Substitutions in a nanobody against a helix-turn-helix regulator

The target is a helix-turn-helix transcriptional regulator from the Patescibacteria group.

Target sequence: MQTQLSLGQKIRYARRSLGMSQKELGEMLNLSDKAVSAYEVGRAVPPIETLKDISKFTSKPMSYFINESTKTEQTIAEKIASIEEELRQIKEMLSNQENS

Starting nanobody, numbered sequentially along the chain: QVQLVESGGGSVQAGGSLRLSCAASGNISSLLNIGWFRQAPGKEREGVAALYLPGSRPYYADSVKGRFTVSLDNAKNTVYLQMNSLKPEDTALYYCAARPIGSPGGGSPFLSADYWGQGTQVTVSA

The predicted pose of the binder on its target:
């Protein structure tokens, strides 16, 4: 049973795992929080230069974003990450409502 | 646990320079960023500069851009704040502060930190 994450979902998870907001990542990229949100929900695709910066600022290798991993250890990390993301989404959505 | 100890504060005339040091000890690898906040008498504490450890990305408040530089000496686990062209409005108690990986931000690089130093005073006279 394979869980496939979209590019946008991988960007969101990488950002969330560091505790960064969309605004915070946007400031690192010289982009708005709305641009980051668009990448994360799949409404836009980041240019390659932007994806390289995302890789750098989230400390995830480019292979994480483009599904080039063949190593079992990366697969285990992705599975753990997916479980943690499911647990966090409800909590983070409630927190974001306080600031919207 | 992380402990932060500031040093290098003092008094200087306007136009002068100071360098603050923040020695970090403990579980440093758990940190997302480390940086500097300040609080002037009667004002809210505000972020000054931060260094994001992934990518070594510095951030500066608009009021200090071009005058202040944050840097890291990995061998000493020490973050520096080089403050040039100091102005009387830079007078404040300066705190070293750090945010761990996974700790939520408040929508700005400077809005939250979990670990705090005790502060070092900077006084800039006209």

All structures here are models, and the effects on binding are computed estimates that no experiment has tested.

The first variant combines Y59E and G107S. The nanobody's Tyr59, in CDR2, rests on the target's Met28, while Gly107, in CDR3, grazes the target's Ser21, Lys23, Glu24 and Glu27. The pair ranks lower than the starting design, which remains the baseline. No reliable binding pose emerges. Losing an aromatic contact or crowding the glycine's position could each be responsible.

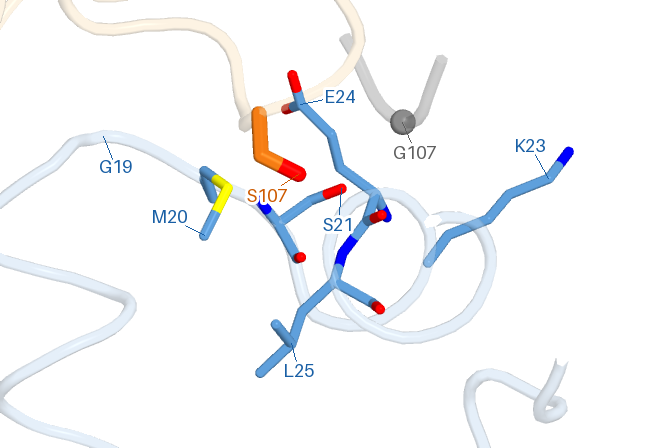
G107S overlaid on the baseline pose near target Ser21, Lys23 and Glu24, with the old side chain gray, the new one orange and target residues blue. Here and below, any dashes link polar atoms that lie close in one sampled model; the description keeps to bonds found in a majority of the models.

G102R changes a CDR3 glycine whose backbone hydrogen-bonds to the backbone of the target's Leu18. The calculation disfavors it, and the nanobody's placement becomes uncertain. Such a close approach of two main chains may leave little room for a side chain.

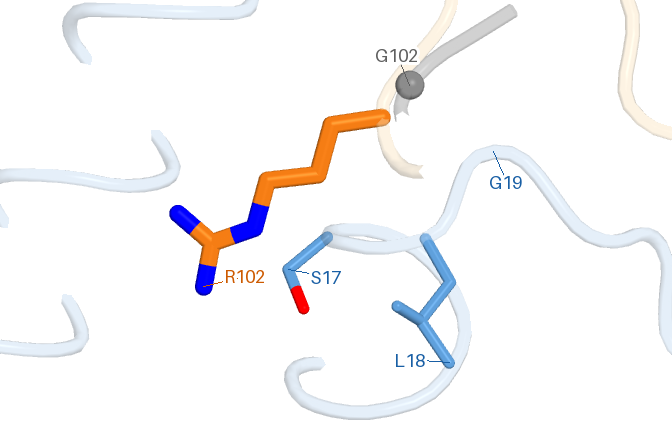
G102R beside target Ser17, Leu18 and Gly19.

Y52T replaces a CDR2 tyrosine that hydrogen-bonds to the target's Glu24 and lies against both Glu24 and Met28. This variant is inferior by the score and has no dependable pose. Threonine keeps a hydroxyl, but is probably too short to deliver it to the same place.

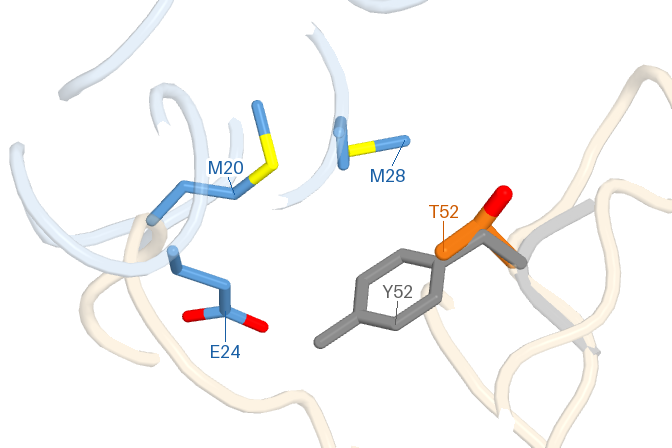
Y52T overlaid on the baseline pose, with target Met20, Glu24 and Met28.

G102S returns to the glycine that bonds with the target's Leu18, this time adding a small side chain. It ranks lower, again without a well-defined complex. Since even serine is costly, the loop may need a backbone shape that glycine adopts most easily.

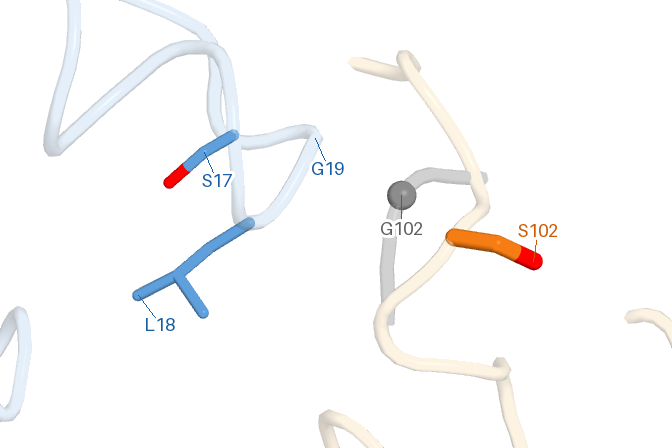
G102S next to target Ser17, Leu18 and Gly19.

G55S alters a CDR2 glycine that only brushes the target's Lys56. The modelled interaction gets weaker, and the docking is unresolved. So faint a contact does not explain the loss, though a restricted turn in the loop might.

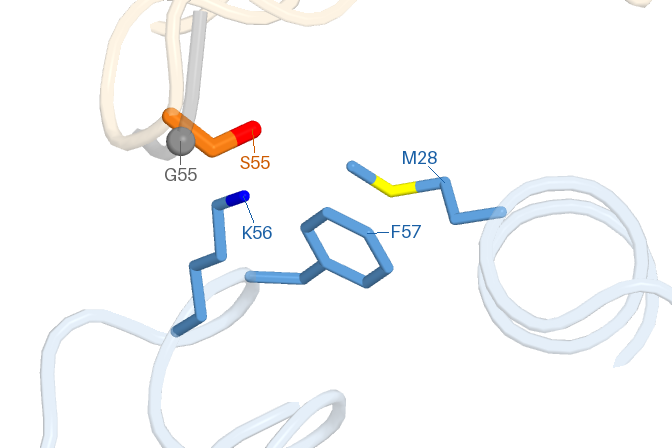
G55S overlaid on the baseline pose, near target Met28, Lys56 and Phe57.

Y52L and S103Y come together. Tyr52 holds the target's Glu24 and Met28, while Ser103 in CDR3 makes glancing contact with the target's Gly19. The combination is disfavored and yields no trustworthy pose. Leucine cannot hydrogen-bond to Glu24, but the bulky new tyrosine could also contribute.

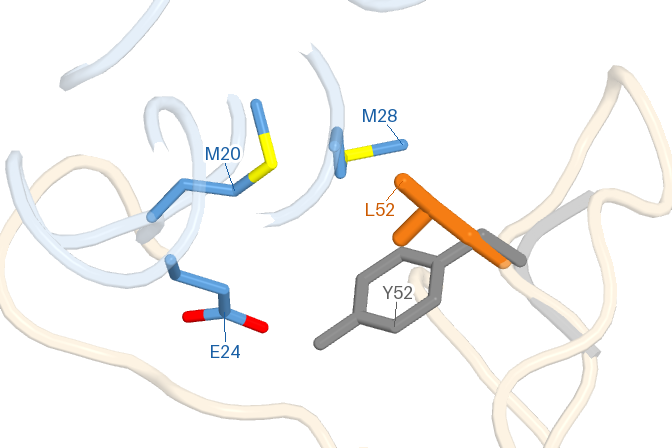
Y52L overlaid on the baseline pose, with target Met20, Glu24 and Met28.

P54F swaps out a CDR2 proline that leans on the target's Phe57. It is predicted to stabilize the complex and becomes the baseline. Phe54 keeps that contact and also reaches the target's Leu18 and Ser59. The larger ring likely covers more of the nonpolar patch formed by Leu18 and Phe57.

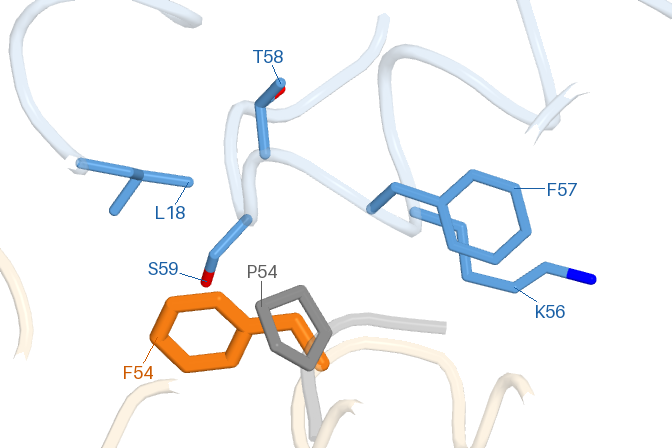
P54F near target Leu18, Phe57 and Ser59, with the old binder overlaid on the new pose.

The next variant carries S29T and F54Q. Ser29 in CDR1 has no consistent partner, whereas Phe54 touches the target's Leu18, Phe57 and Ser59. It ranks lower than the P54F baseline. Gln54 stays against Phe57 and hydrogen-bonds to Ser59 but loses Leu18. Thr29 remains out of steady contact, and the nanobody's Leu32 picks up the target's Met20. A polar bond may be a poor trade for hydrophobic coverage here, although S29T could share the blame.

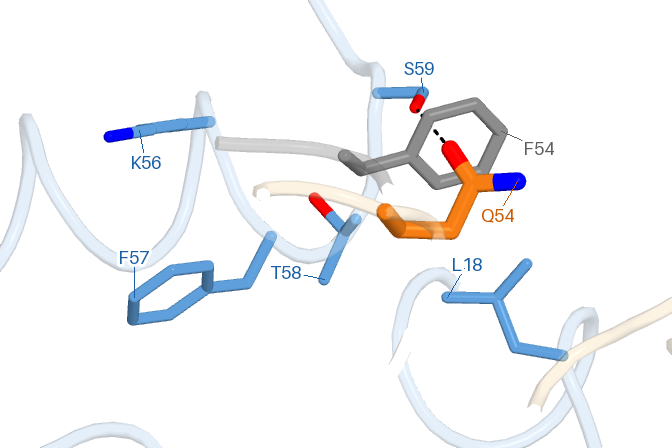
F54Q among target Leu18, Phe57 and Ser59.

N27Y changes a CDR1 asparagine with no lasting contact to the target. The variant is far inferior by the score, and its binding mode is unclear. The contacts offer no explanation.

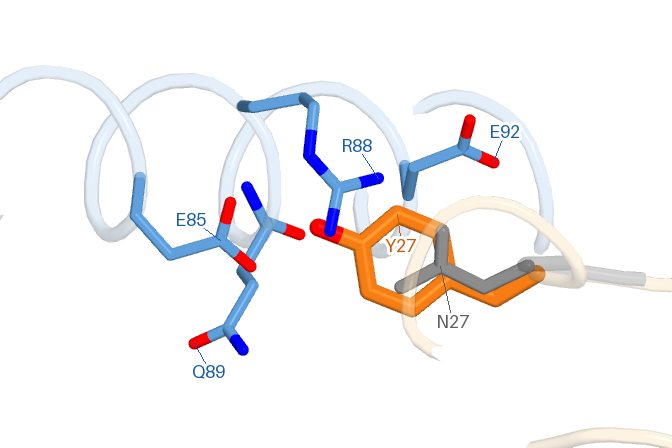
N27Y overlaid on the baseline pose, with target Glu85, Arg88, Gln89 and Glu92.

P109G replaces a CDR3 proline that skims the target's Glu24 and Glu27. The modelled interaction gets much weaker, with no reliable pose. Proline restrains a backbone and glycine frees it, so the loop may lose support that it needs in this particular baseline.

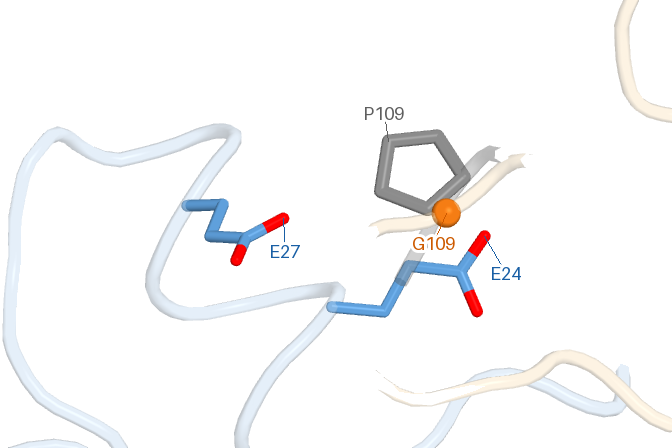
P109G overlaid on the baseline pose, beside target Glu24 and Glu27.

Y52F and Y59H change two CDR2 tyrosines. Tyr52 bonds to the target's Glu24 and touches Met28, while Tyr59 in this baseline rests on the target's Glu27. The calculation strongly disfavors the pair and cannot place it with certainty. Like threonine and leucine, phenylalanine cannot reproduce Tyr52's hydrogen bond, a plausible common cause, but the histidine's effect cannot be separated out.

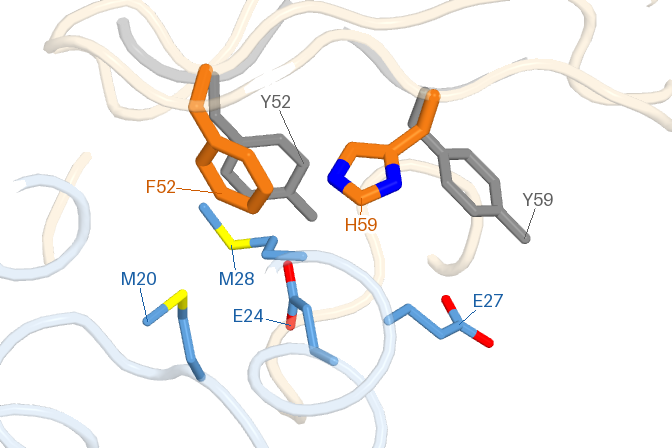
Y52F and Y59H overlaid on the baseline pose, with target Met20, Glu24, Glu27 and Met28.

G107F puts a ring on the glycine that grazes the target's Ser21, Lys23, Glu24 and Glu27. It ranks far lower, and no convincing complex forms in the model. Together with the earlier variant containing serine here, this suggests that the loop passes too close to the target to accommodate a side chain.

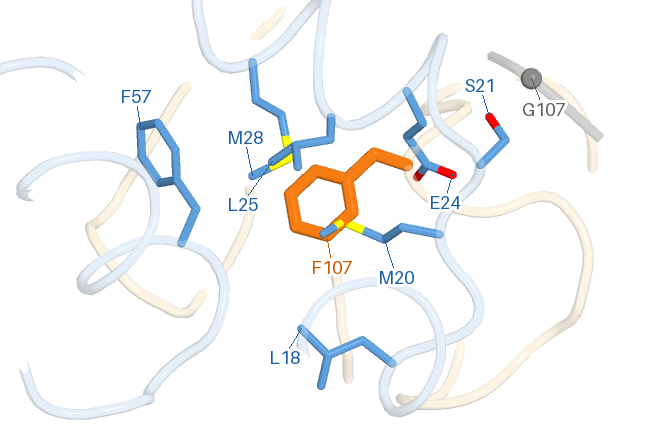
G107F overlaid on the baseline pose, among target residues including Met20, Ser21, Glu24 and Met28.

G102N tries asparagine at the glycine whose backbone bonds to the target's Leu18. It is predicted to destabilize the complex greatly, and the pose is uncertain. Asparagine can often adopt glycine-like backbone angles, so its loss alongside arginine and serine hints that space is limiting too.

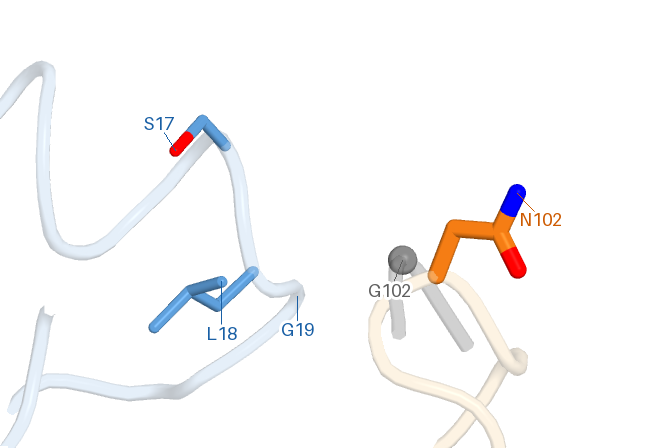
G102N alongside target Ser17, Leu18 and Gly19.

P109S gives a small polar side chain to the position where proline lightly touches the target's Glu24 and Glu27. By the score it is far inferior, with no settled placement. As with glycine on this baseline, a change in loop shape seems likelier than the loss of those faint contacts.

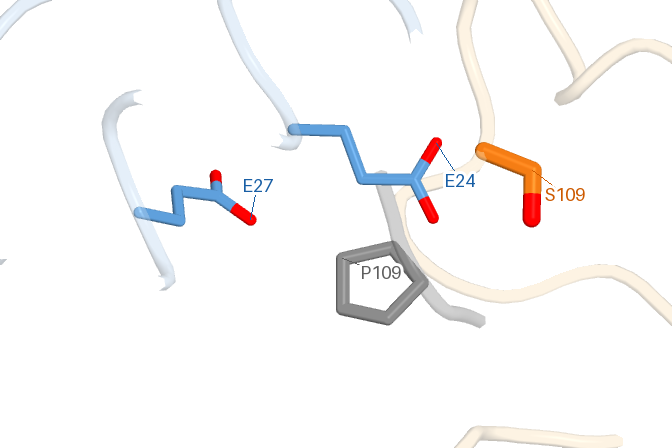
P109S overlaid on the baseline pose, near target Glu24 and Glu27.

R57Y replaces a CDR2 arginine that lies against the target's Met28 and Phe57 and hydrogen-bonds to Asn30 and the Met28 backbone. The modelled interaction gets much stronger, and R57Y joins P54F in the baseline. Tyr57 keeps the packing on Met28 and Phe57, adds packing on Glu27, and trades the old hydrogen bonds for one to the Glu27 backbone. The nanobody's Leu32 also gains the target's Met20. A flat ring probably suits this nonpolar surface better than a flexible, charged chain, while its hydroxyl still finds a polar partner.

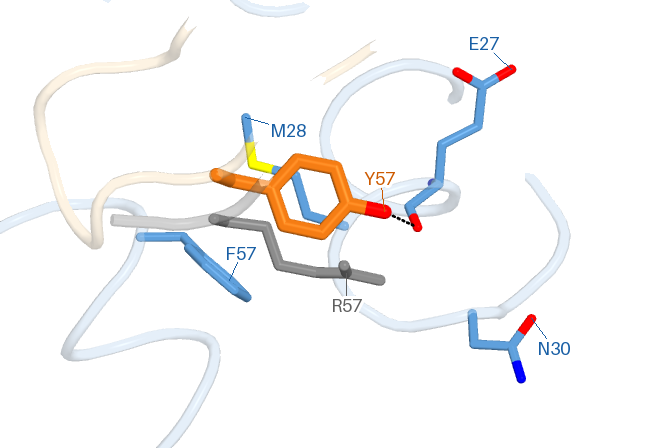
R57Y with target Glu27, Met28, Asn30 and Phe57.

Y59P is paired with P109S. Tyr59 rests on the target's Glu27, and Pro109 now just grazes the target's Glu24. The variant ranks far below the new baseline and lacks a dependable pose. Proline at 59 removes a ring and may distort the backbone, but P109S was costly alone earlier, so either could be the cause.

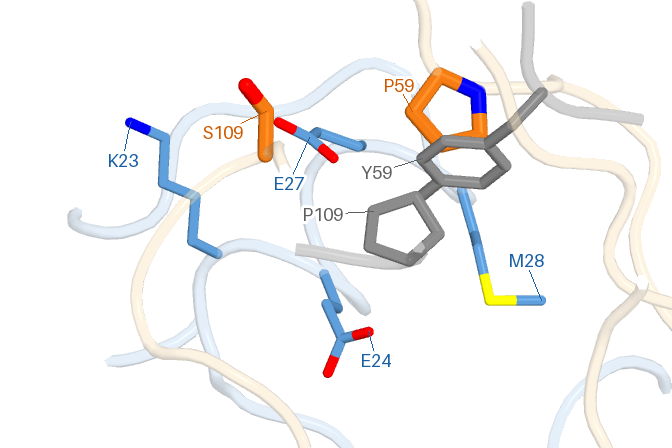
Y59P and P109S with target Lys23, Glu24, Glu27 and Met28.

P109G and L111F are combined in CDR3. Pro109 grazes the target's Glu24, and Leu111 has no regular contact with the target. The calculation favors this variant, and both substitutions are kept. Gly109 still only brushes Glu24 and Phe111 finds no steady partner, but the backbone of the nanobody's Ser108 gains a hydrogen bond to the target's Ser21. The loop may have settled into a new shape. P109G alone ranked far lower before R57Y was present, so its effect appears to depend on context, whether from Phe111, Tyr57 or both. Neither new substitution can be credited alone.

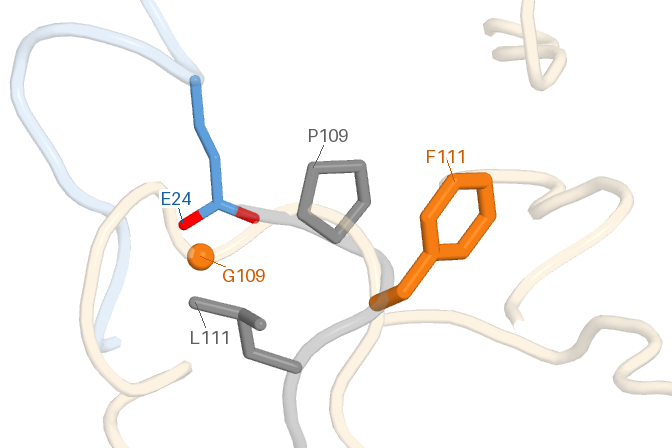
P109G and L111F near target Glu24, with the old binder overlaid on the new pose.

This last variant is the best overall. It carries P54F, R57Y, P109G and L111F, ranks far higher than the start, and has a confidently predicted interface.

Final sequence: QVQLVESGGGSVQAGGSLRLSCAASGNISSLLNIGWFRQAPGKEREGVAALYLFGSYPYYADSVKGRFTVSLDNAKNTVYLQMNSLKPEDTALYYCAARPIGSPGGGSGFFSADYWGQGTQVTVSA

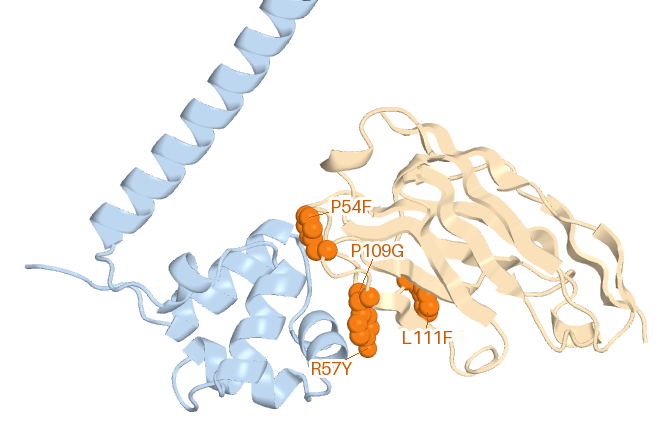
The final complex, with the target pale blue, the nanobody pale orange and the side chains that differ from the start as orange spheres.

The predictions favor a binder that covers the target's Leu18, Met20, Met28 and Phe57 with nonpolar and aromatic side chains. The nanobody's Phe54 spans Leu18 and Phe57, and its Tyr57 lies across Glu27, Met28 and Phe57 while hydrogen-bonding to Glu27. These are the substitutions that help on their own. Its Leu32 and Ile101 add hydrophobic contact at the target's Leu18, with Leu32 also reaching Met20.

On the polar side, the modelled interface pairs the target's Glu24 with a hydrogen bond from Tyr52 and a salt bridge from Arg99. The nanobody's Tyr59 and Phe110 rest on the target's Glu27, and the backbones of Gly102 and Ser108 bond to the target's Leu18 and Ser21, respectively.

The calculation favors keeping glycine at nanobody positions 55, 102 and 107 and tyrosine at 52 and 59, although 59 was only changed in pairs. It argues against a polar replacement for Phe54, also tested only in a pair, and against tyrosine at 27. Position 109 is best judged together with its surroundings, since a residue with little direct contact can still shift the predicted binding sharply.